A helical minibinder against an Acetobacteraceae HU protein

The binder covers a largely hydrophobic surface of an HU family DNA-binding protein from Acetobacteraceae, running from a long helix across a beta sheet to the C-terminal helix. All structures here are modeled, and every effect on binding is a prediction rather than a measurement.

Target sequence: MSKAFIAAVIQDSIDCTGVAANQAASDLMEAIIKELKREGGFTLPSFGTFTVKKTKARKALNPRTGEPVKVKAGKTVRFKASPNLKKAV

Starting two-helix binder: MSKKEKIEKFGETFARIIAELMEEMKEIRKKGKSEKEKEKLLRRIEKFFDAAAEFFEEILNNQ

Structure prediction before any mutation:
């Protein structure tokens, strides 16, 4: 499934009104999450790109107590606005 | 609240806010608002999508 197809479906759901639009929005969220899991990223045309990064397990200090804590490996998601976003305004 | 319920609630909010933002973008193009007003809208758009990124991050890390 191409990223352009997923983005087009989201855009159609945004233009919809009524009850069907709410269900479509929910289905699109699931599709975005699935794409992020599979591809590590998702581009929303005219707005920008979500990017998934893996983080390593590490040790850190609790800022309140100063005691060591273990931070599990995980993921971060960041959004970067498209240069075209300014053109769309 | 379950993972599915969180996704459903955010999805409804996400779709509504994007529709509002797209409408505001159309109005700015039509009226020719000031550069300050355009910049303000762009910051709101980025802030919203930063919040969405945090939501997706939470979902991906929630076992």
């Amino acid at each position: 499934m191409s990223k352009a197809f997923i983005a087009a479906v989201i855009q159609d759901s945004i233009d919809c009104t009524g009850v069907a639009a709410n269900q479509a929005a929910s289905d699109l969220m699931e599709a975005i999450i699935k794409e992020l899991k599979r591809e590590g990223g998702f581009t929303l045309p005219s707005f920008g790109t979500f990017t998934v990064k893996k983080t390593k397990a590490r040790k850190a200090l609790n800022p309140r107590t100063g005691e060591p804590v273990k931070v599990k490996a995980g993921k971060t998601v960041r959004f970067k606005a498209s240069p075209n976003l300014k053109k769309a305004v | 609240m379950s993972k599915k319920e969180k996704i459903e609630k955010f999805g409804e909010t996400f779709a509504r806010i994007i529709a509002e933002l797209m409408e505001e973008m159309k109005e700015i193009r039509k009226k020719g608002k000031s550069e300050k007003e355009k910049e303000k809208l762009l910051r709101r758009i980025e802030k919203f999508f930063d919040a969405a990124a945090e939501f997706f991050e939470e979902i991906l890390n929630n076992q």

Each variant is compared with the parent sequence, the best design so far. Substituted residues are always the binder's, and the partners they touch are the target's.

We begin with Phe10Glu + Leu42Ile + Ala52Tyr + Leu60Met. Phe10 rests on target Met29, Leu42 on the C-terminal helix, Ala52 on Phe50, and Leu60 on Lys37, Val52 and Lys75. The predicted effect is to reduce binding sharply. No reliable pose emerges; a charge beside Met29 or crowding at Phe50 could be responsible.

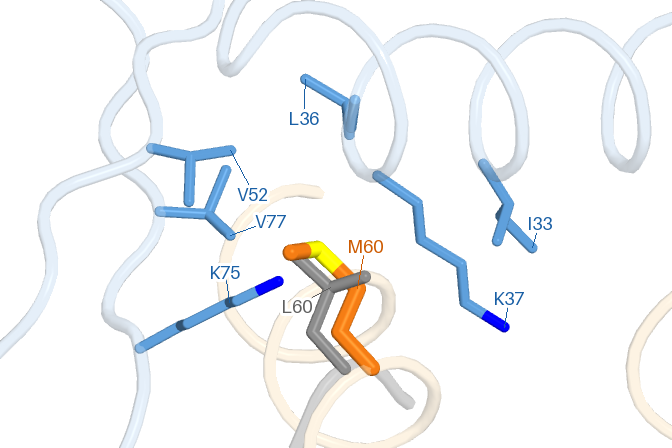
Leu60Met, with the old side chain gray, the new one orange, and target residues including Lys37, Val52 and Lys75 blue. In every panel, a dashed line is a polar contact in that particular model; some don't hold up in repeat predictions, and the text doesn't count them.

In Phe14Trp + Ala19Tyr + Lys38Leu + Ile59Trp, the original Phe14 touches target Met29 and Ile32, Ala19 grazes Ile14, Lys38 meets Val89, and Ile59 meets Ile33. Modeled binding appears greatly diminished. The binder cannot be placed with confidence, perhaps because the larger rings hold it off the surface.

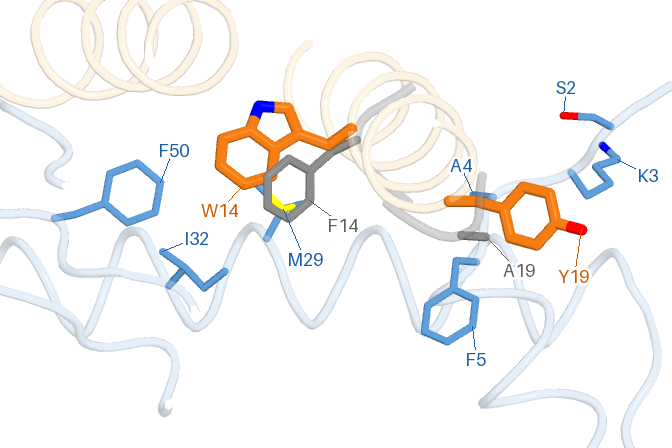
Phe14Trp and Ala19Tyr with target Phe5, Met29, Ile32 and Phe50.

Ile28Val + Asp50Glu changes one residue lying against target Val89 and another brushing Phe79. This variant is predicted to bind about as strongly as the parent sequence, which stays. Both contacts persist, suggesting that a carbon more or less matters little here.

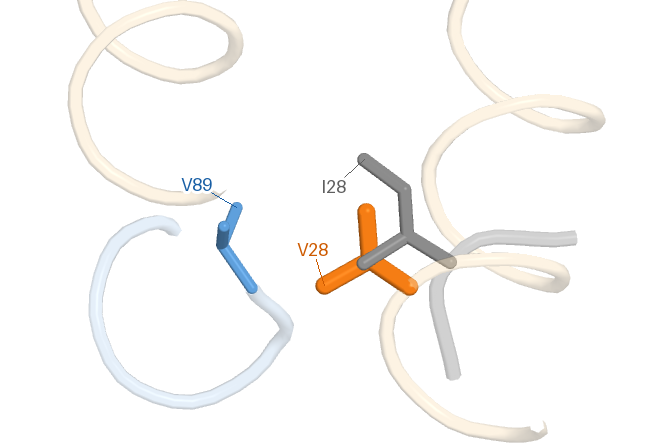
Ile28Val beside target Val89.

Glu57Ile + Leu60Ser alters the end of the second helix. Glu57 lies on target Thr76 and hydrogen-bonds to the Val77 backbone, while Leu60 sits among Lys37, Val52 and Lys75. The computed outcome is a large loss. There is no dependable pose, plausibly because the isoleucine side chain cannot hydrogen-bond and serine offers little nonpolar surface.

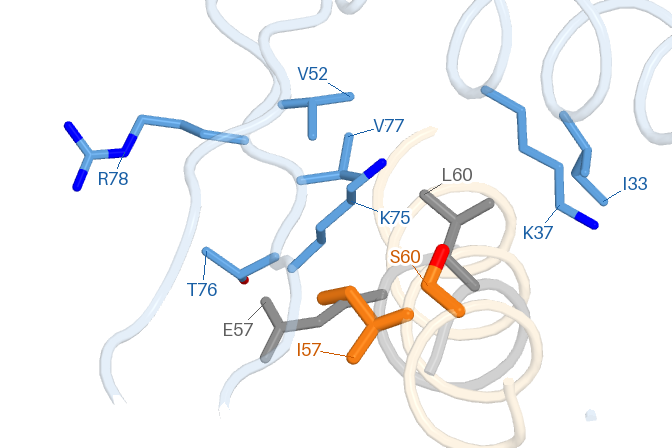
Glu57Ile and Leu60Ser with target Lys37, Val52, Thr76 and Val77.

Ile18Thr replaces a first-helix residue with no consistent target contact. Its predicted effect is to improve binding, and it enters the parent sequence. Thr18 now touches target Phe47, as does binder Leu21. The smaller side chain may let the helix settle closer to that ring.

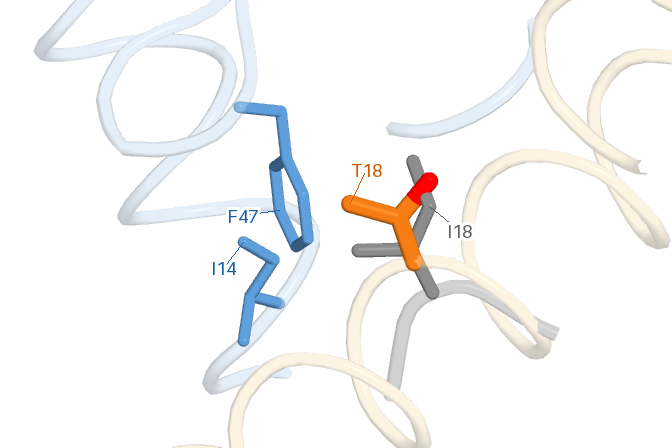
Ile18Thr with target Ile14 and Phe47.

Glu12Leu + Ala15Ile changes two residues that only skim target Ala25, with Glu12 also near Asn22. Modeled binding appears enhanced, and both are carried forward. Leu12 covers target Ala21, Asn22 and Ala25, and Ile15 reaches Ser13, Ala25 and Leu28. Binder Glu8 and Thr18 also pick up Asn22 and Ile10, respectively. The pair likely helps by burying an alanine-rich helix face under aliphatic side chains.

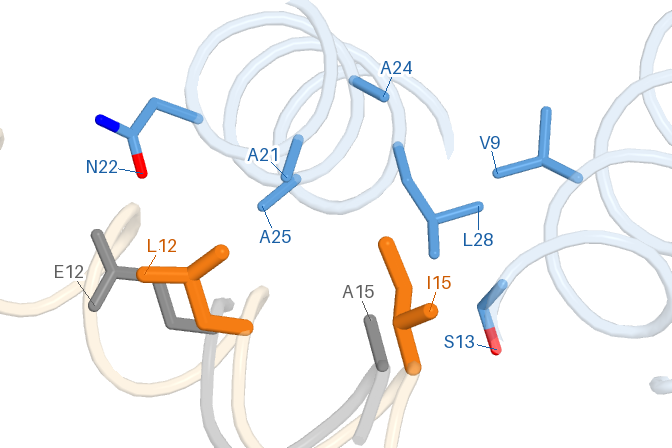
Glu12Leu and Ala15Ile with target Ala21, Asn22, Ala25 and Leu28.

Next is Glu8Tyr + Ala19Phe + Met22Tyr + Asn61Trp. Glu8 touches target Asn22, Ala19 grazes Ile10 and Ile14, Met22 meets Ile10, Gln11 and Phe47, and Asn61 hydrogen-bonds to the Lys75 backbone. The variant is expected to bind far less strongly. Its placement is uncertain, and so much aromatic bulk may simply not fit.

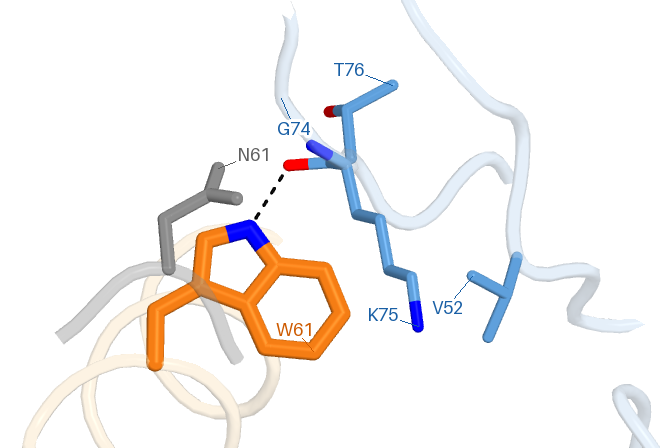
Asn61Trp with target Val52, Gly74, Lys75 and Thr76.

In Leu12Asn + Phe49Tyr + Phe56Ile + Gln63Met, only Gln63 starts without a steady partner. Leu12 covers the target's alanine patch, Phe49 nests among Leu44, Phe47, Phe50 and Phe79, and Phe56 among Met29, Ile32, Ile33, Leu36, Phe50 and Val77. The result is a large predicted loss, with no convincing pose. Added polarity and a missing ring probably spoil the hydrophobic fit.

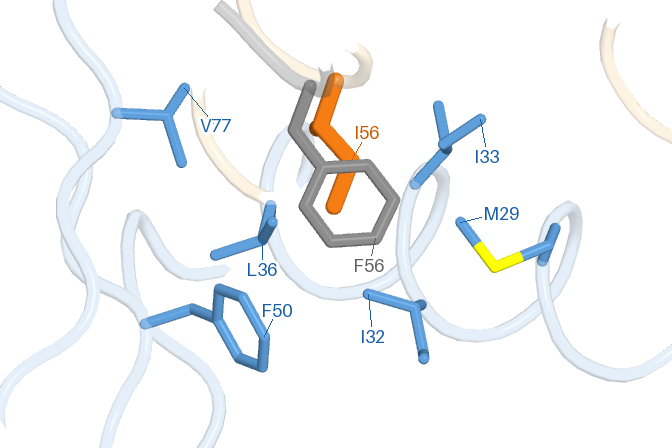
Phe56Ile among target Met29, Ile32, Ile33, Leu36, Phe50 and Val77.

Ile15Val + Leu41Thr + Phe56Tyr + Leu60Val involves Ile15 on target Ala25 and Leu28, Leu41 at the edge of Val89, Phe56 in its nonpolar pocket, and Leu60 on Val52. The computed effect is to weaken binding greatly. The pose is unresolved; shorter side chains may leave gaps, and burying a tyrosine hydroxyl could add a penalty.

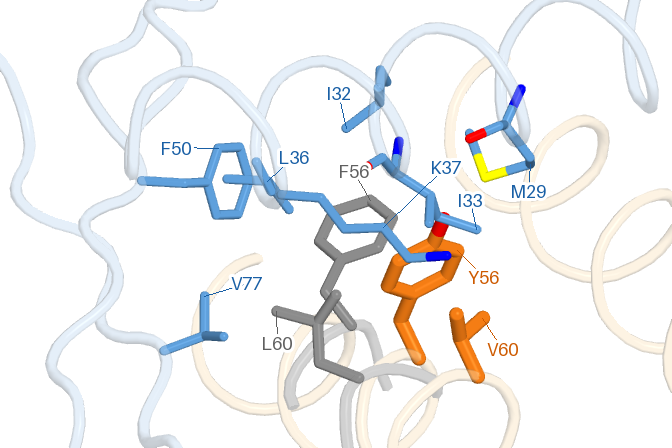
Phe56Tyr and Leu60Val laid onto the parent pose, with target Met29, Ile33, Lys37 and Phe50.

With Glu8Arg + Leu21Phe + Lys26Glu + Lys38Arg, the old contacts are Glu8 on target Asn22, Leu21 on Phe47 and Lys38 on Val89; Lys26 has no regular partner. Predicted binding appears enhanced, and this becomes the parent sequence. Arg8 hydrogen-bonds to Asn22 and Arg38 to the Val89 backbone, while Phe21 lies against Phe47. Glu26 stays free, and binder Leu42 loses Lys86. The hydrogen bonds and aromatic pairing could each contribute, but none is tested alone.

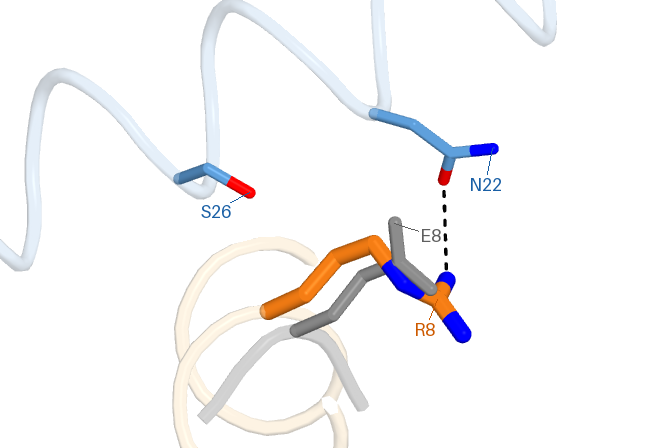
Glu8Arg with target Asn22 and Ser26.

Phe21Tyr + Met22Tyr + Phe49Trp + Asn61His changes residues surrounding target Phe47, along with the asparagine bonded to Lys75. This variant is predicted to bind much less strongly. No clear binding mode remains, perhaps because the aromatic cluster has no room for larger rings.

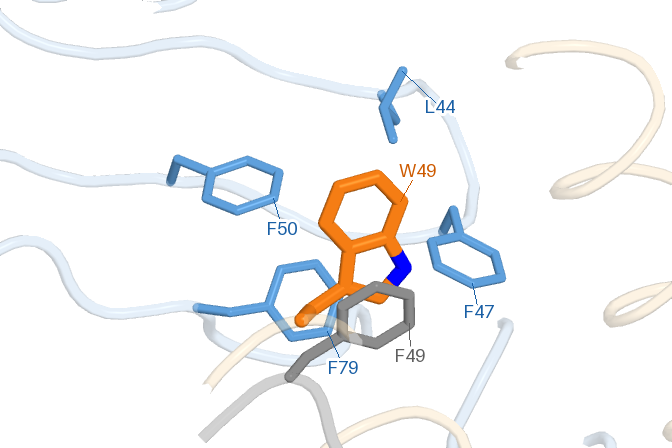
Phe49Trp among target Leu44, Phe47, Phe50 and Phe79.

In Lys9Ala + Glu23Arg + Glu57Gln + Ile59Val, the first two positions lack stable contacts, Glu57 bonds to the target Val77 backbone and forms a salt bridge with Arg78, and Ile59 touches Ile33. The computed outcome is essentially no change, so the parent sequence stands. Arg23 grazes Ile14, and Val59 keeps Ile33, though binder Phe56 loses it. Gln57 retains the backbone bond without the salt bridge, suggesting that the charge is dispensable.

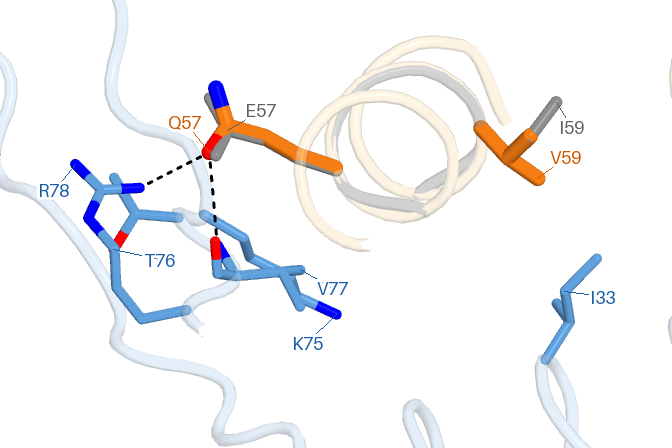
Glu57Gln and Ile59Val with target Ile33, Val77 and Arg78.

Ala53Met replaces a methyl group facing target Phe50, Val77 and Arg78. Its predicted effect is to reduce binding sharply. Met53 adds a contact with Phe79, but binder Glu46 loses Ala81 and binder Glu57 loses its bond to Val77. The longer side chain probably props the helix away from the sheet.

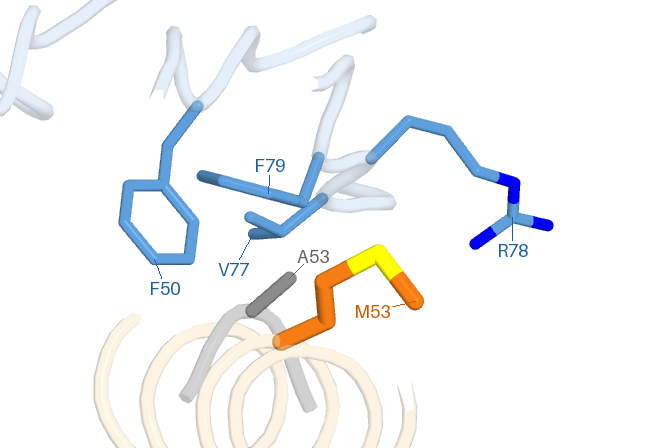
Ala53Met with target Phe50, Val77, Arg78 and Phe79.

Ala52Arg + Leu60Phe changes the alanine on target Phe50 and the leucine among Lys37, Val52 and Lys75. Modeled binding appears severely diminished. Without a trustworthy pose the cause is uncertain, though either residue could overfill its site, and arginine brings charge to a nonpolar surface.

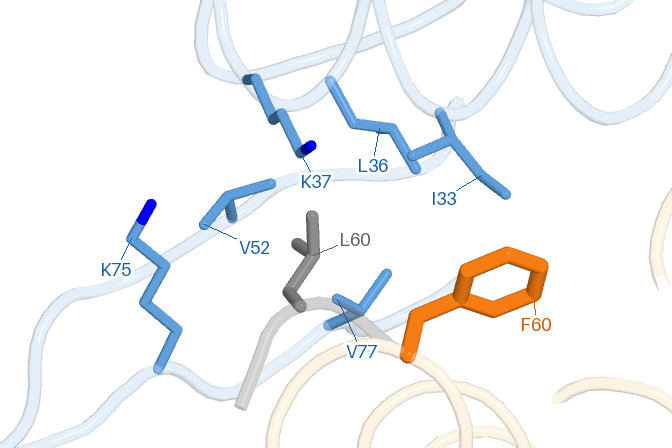
Leu60Phe laid onto the parent pose, with target Lys37, Val52 and Lys75.

In Arg8Tyr + Ala19Val + Leu42Gln + Asn61Asp, Arg8 and Asn61 start out hydrogen-bonded to target Asn22 and Lys75, Ala19 brushes Ile10, and Leu42 covers Leu85 and Val89. The variant is expected to bind far more weakly. Tyr8 bonds to target Lys3 instead, Val19 has no steady partner, Gln42 keeps only Leu85, and Asp61 loses the backbone bond. Binder Lys3 also approaches the like-charged target Lys37. Several small losses probably add up.

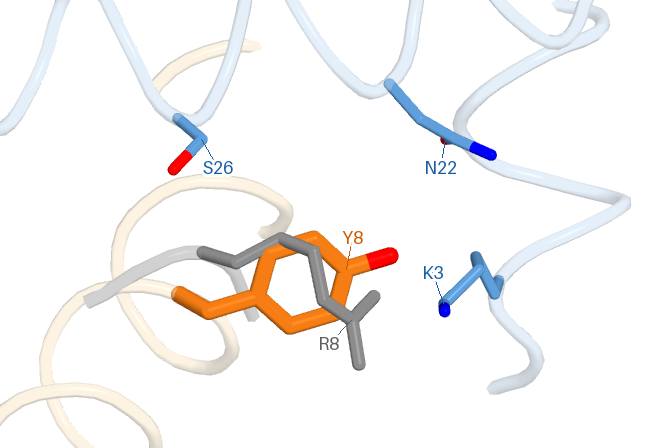
Arg8Tyr with target Lys3, Asn22 and Ser26.

Ala19Leu + Ala53Leu changes one alanine just reaching target Ile10 and another facing Phe50, Val77 and Arg78. The predicted outcome is a large loss, with no settled pose. That fits the crowding inferred for Ala53Met, although Leu19 may contribute.

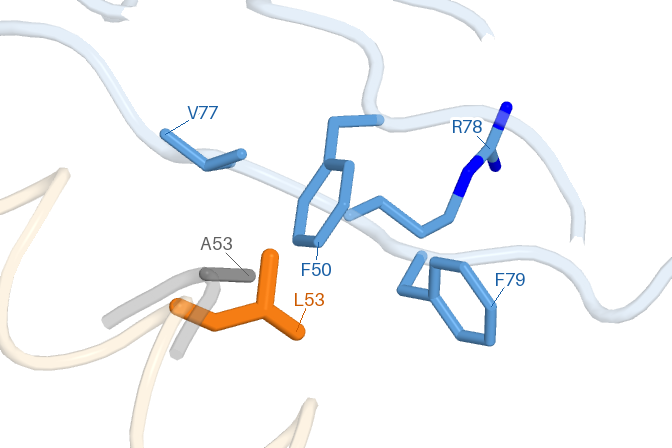
Ala53Leu with target Phe50, Val77, Arg78 and Phe79.

Ile7Glu + Arg8Glu + Ile15Leu + Met22Gln involves Ile7 on target Met29 and Ile33, Arg8 on Asn22, Ile15 on Ala24, Ala25 and Leu28, and Met22 on Phe47. The computed effect is to reduce binding. Glu8 hydrogen-bonds to Ser26, Leu15 adds Ile10 and Ser13, and Gln22 keeps Phe47, but Glu7 only skims Met29. Poorer hydrophobic cover at binder positions 7 and 22 may outweigh the gains.

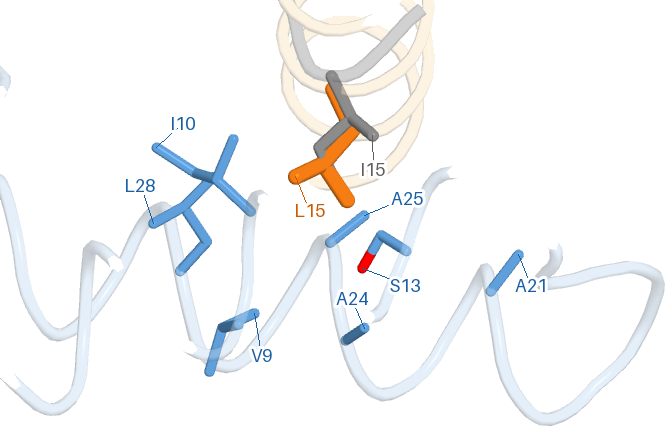
Ile15Leu with target Ile10, Ser13, Ala24, Ala25 and Leu28.

Ile15Trp alone replaces the isoleucine lying on target Ala24, Ala25 and Leu28. Predicted binding appears diminished. Trp15 reaches Ile10, Ile32 and Leu44 and hydrogen-bonds to the Ala25 backbone, but binder Leu12 shifts off Ala21 and Ala25, and binder Arg8 moves its packing from Asn22 to Ser26. The ring seems to gain its contacts at its neighbors' expense.

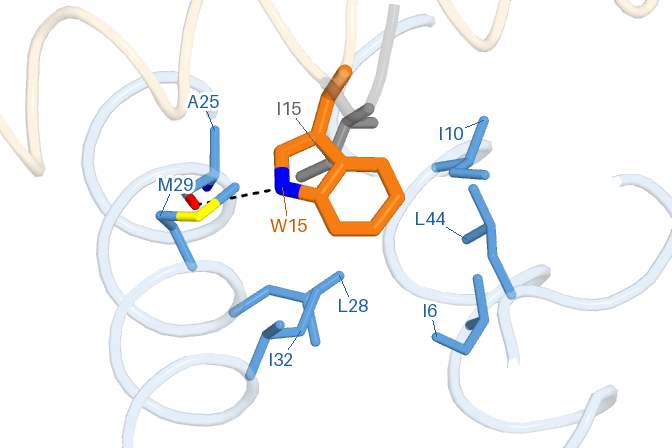
Ile15Trp with target Ile10, Ala25, Leu28, Ile32 and Leu44.

The best design carries Glu8Arg + Glu12Leu + Ala15Ile + Ile18Thr + Leu21Phe + Lys26Glu + Lys38Arg. It has a confidently modeled interface and is predicted to bind far better than the starting binder.

Final sequence: MSKKEKIRKFGLTFIRITAEFMEEMEEIRKKGKSEKEREKLLRRIEKFFDAAAEFFEEILNNQ

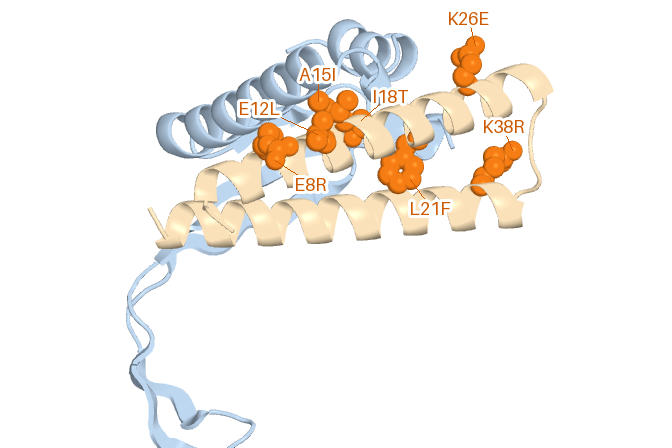
The final complex, with the target pale blue, the binder pale orange, and side chains that differ from the start as orange spheres.

For this target, the predictions favor a closely fitted hydrophobic face. On the binder's second helix, that means Phe49 in the target's aromatic cluster, Phe56 in the pocket between helix and sheet, leucines at 42 and 60, and alanines at 52 and 53. Of these, only Ala53 is tested alone; the others are supported by their contacts and by combined substitutions. On the first helix, the models favor aliphatic side chains at 7, 12 and 15 along the target helix, with a small Thr18 and nonpolar Phe21 and Met22 around target Phe47.

At the rim, the favored design makes hydrogen bonds from binder Arg8 to target Asn22, and from binder Arg38, Glu57 and Asn61 to the target backbone, with glutamine apparently acceptable at 57. The predictions argue against polar residues on the hydrophobic face, several enlarged rings at once, tryptophan at 15 and bulk at 53. An added contact seems worthwhile only when the rest of the interface stays seated.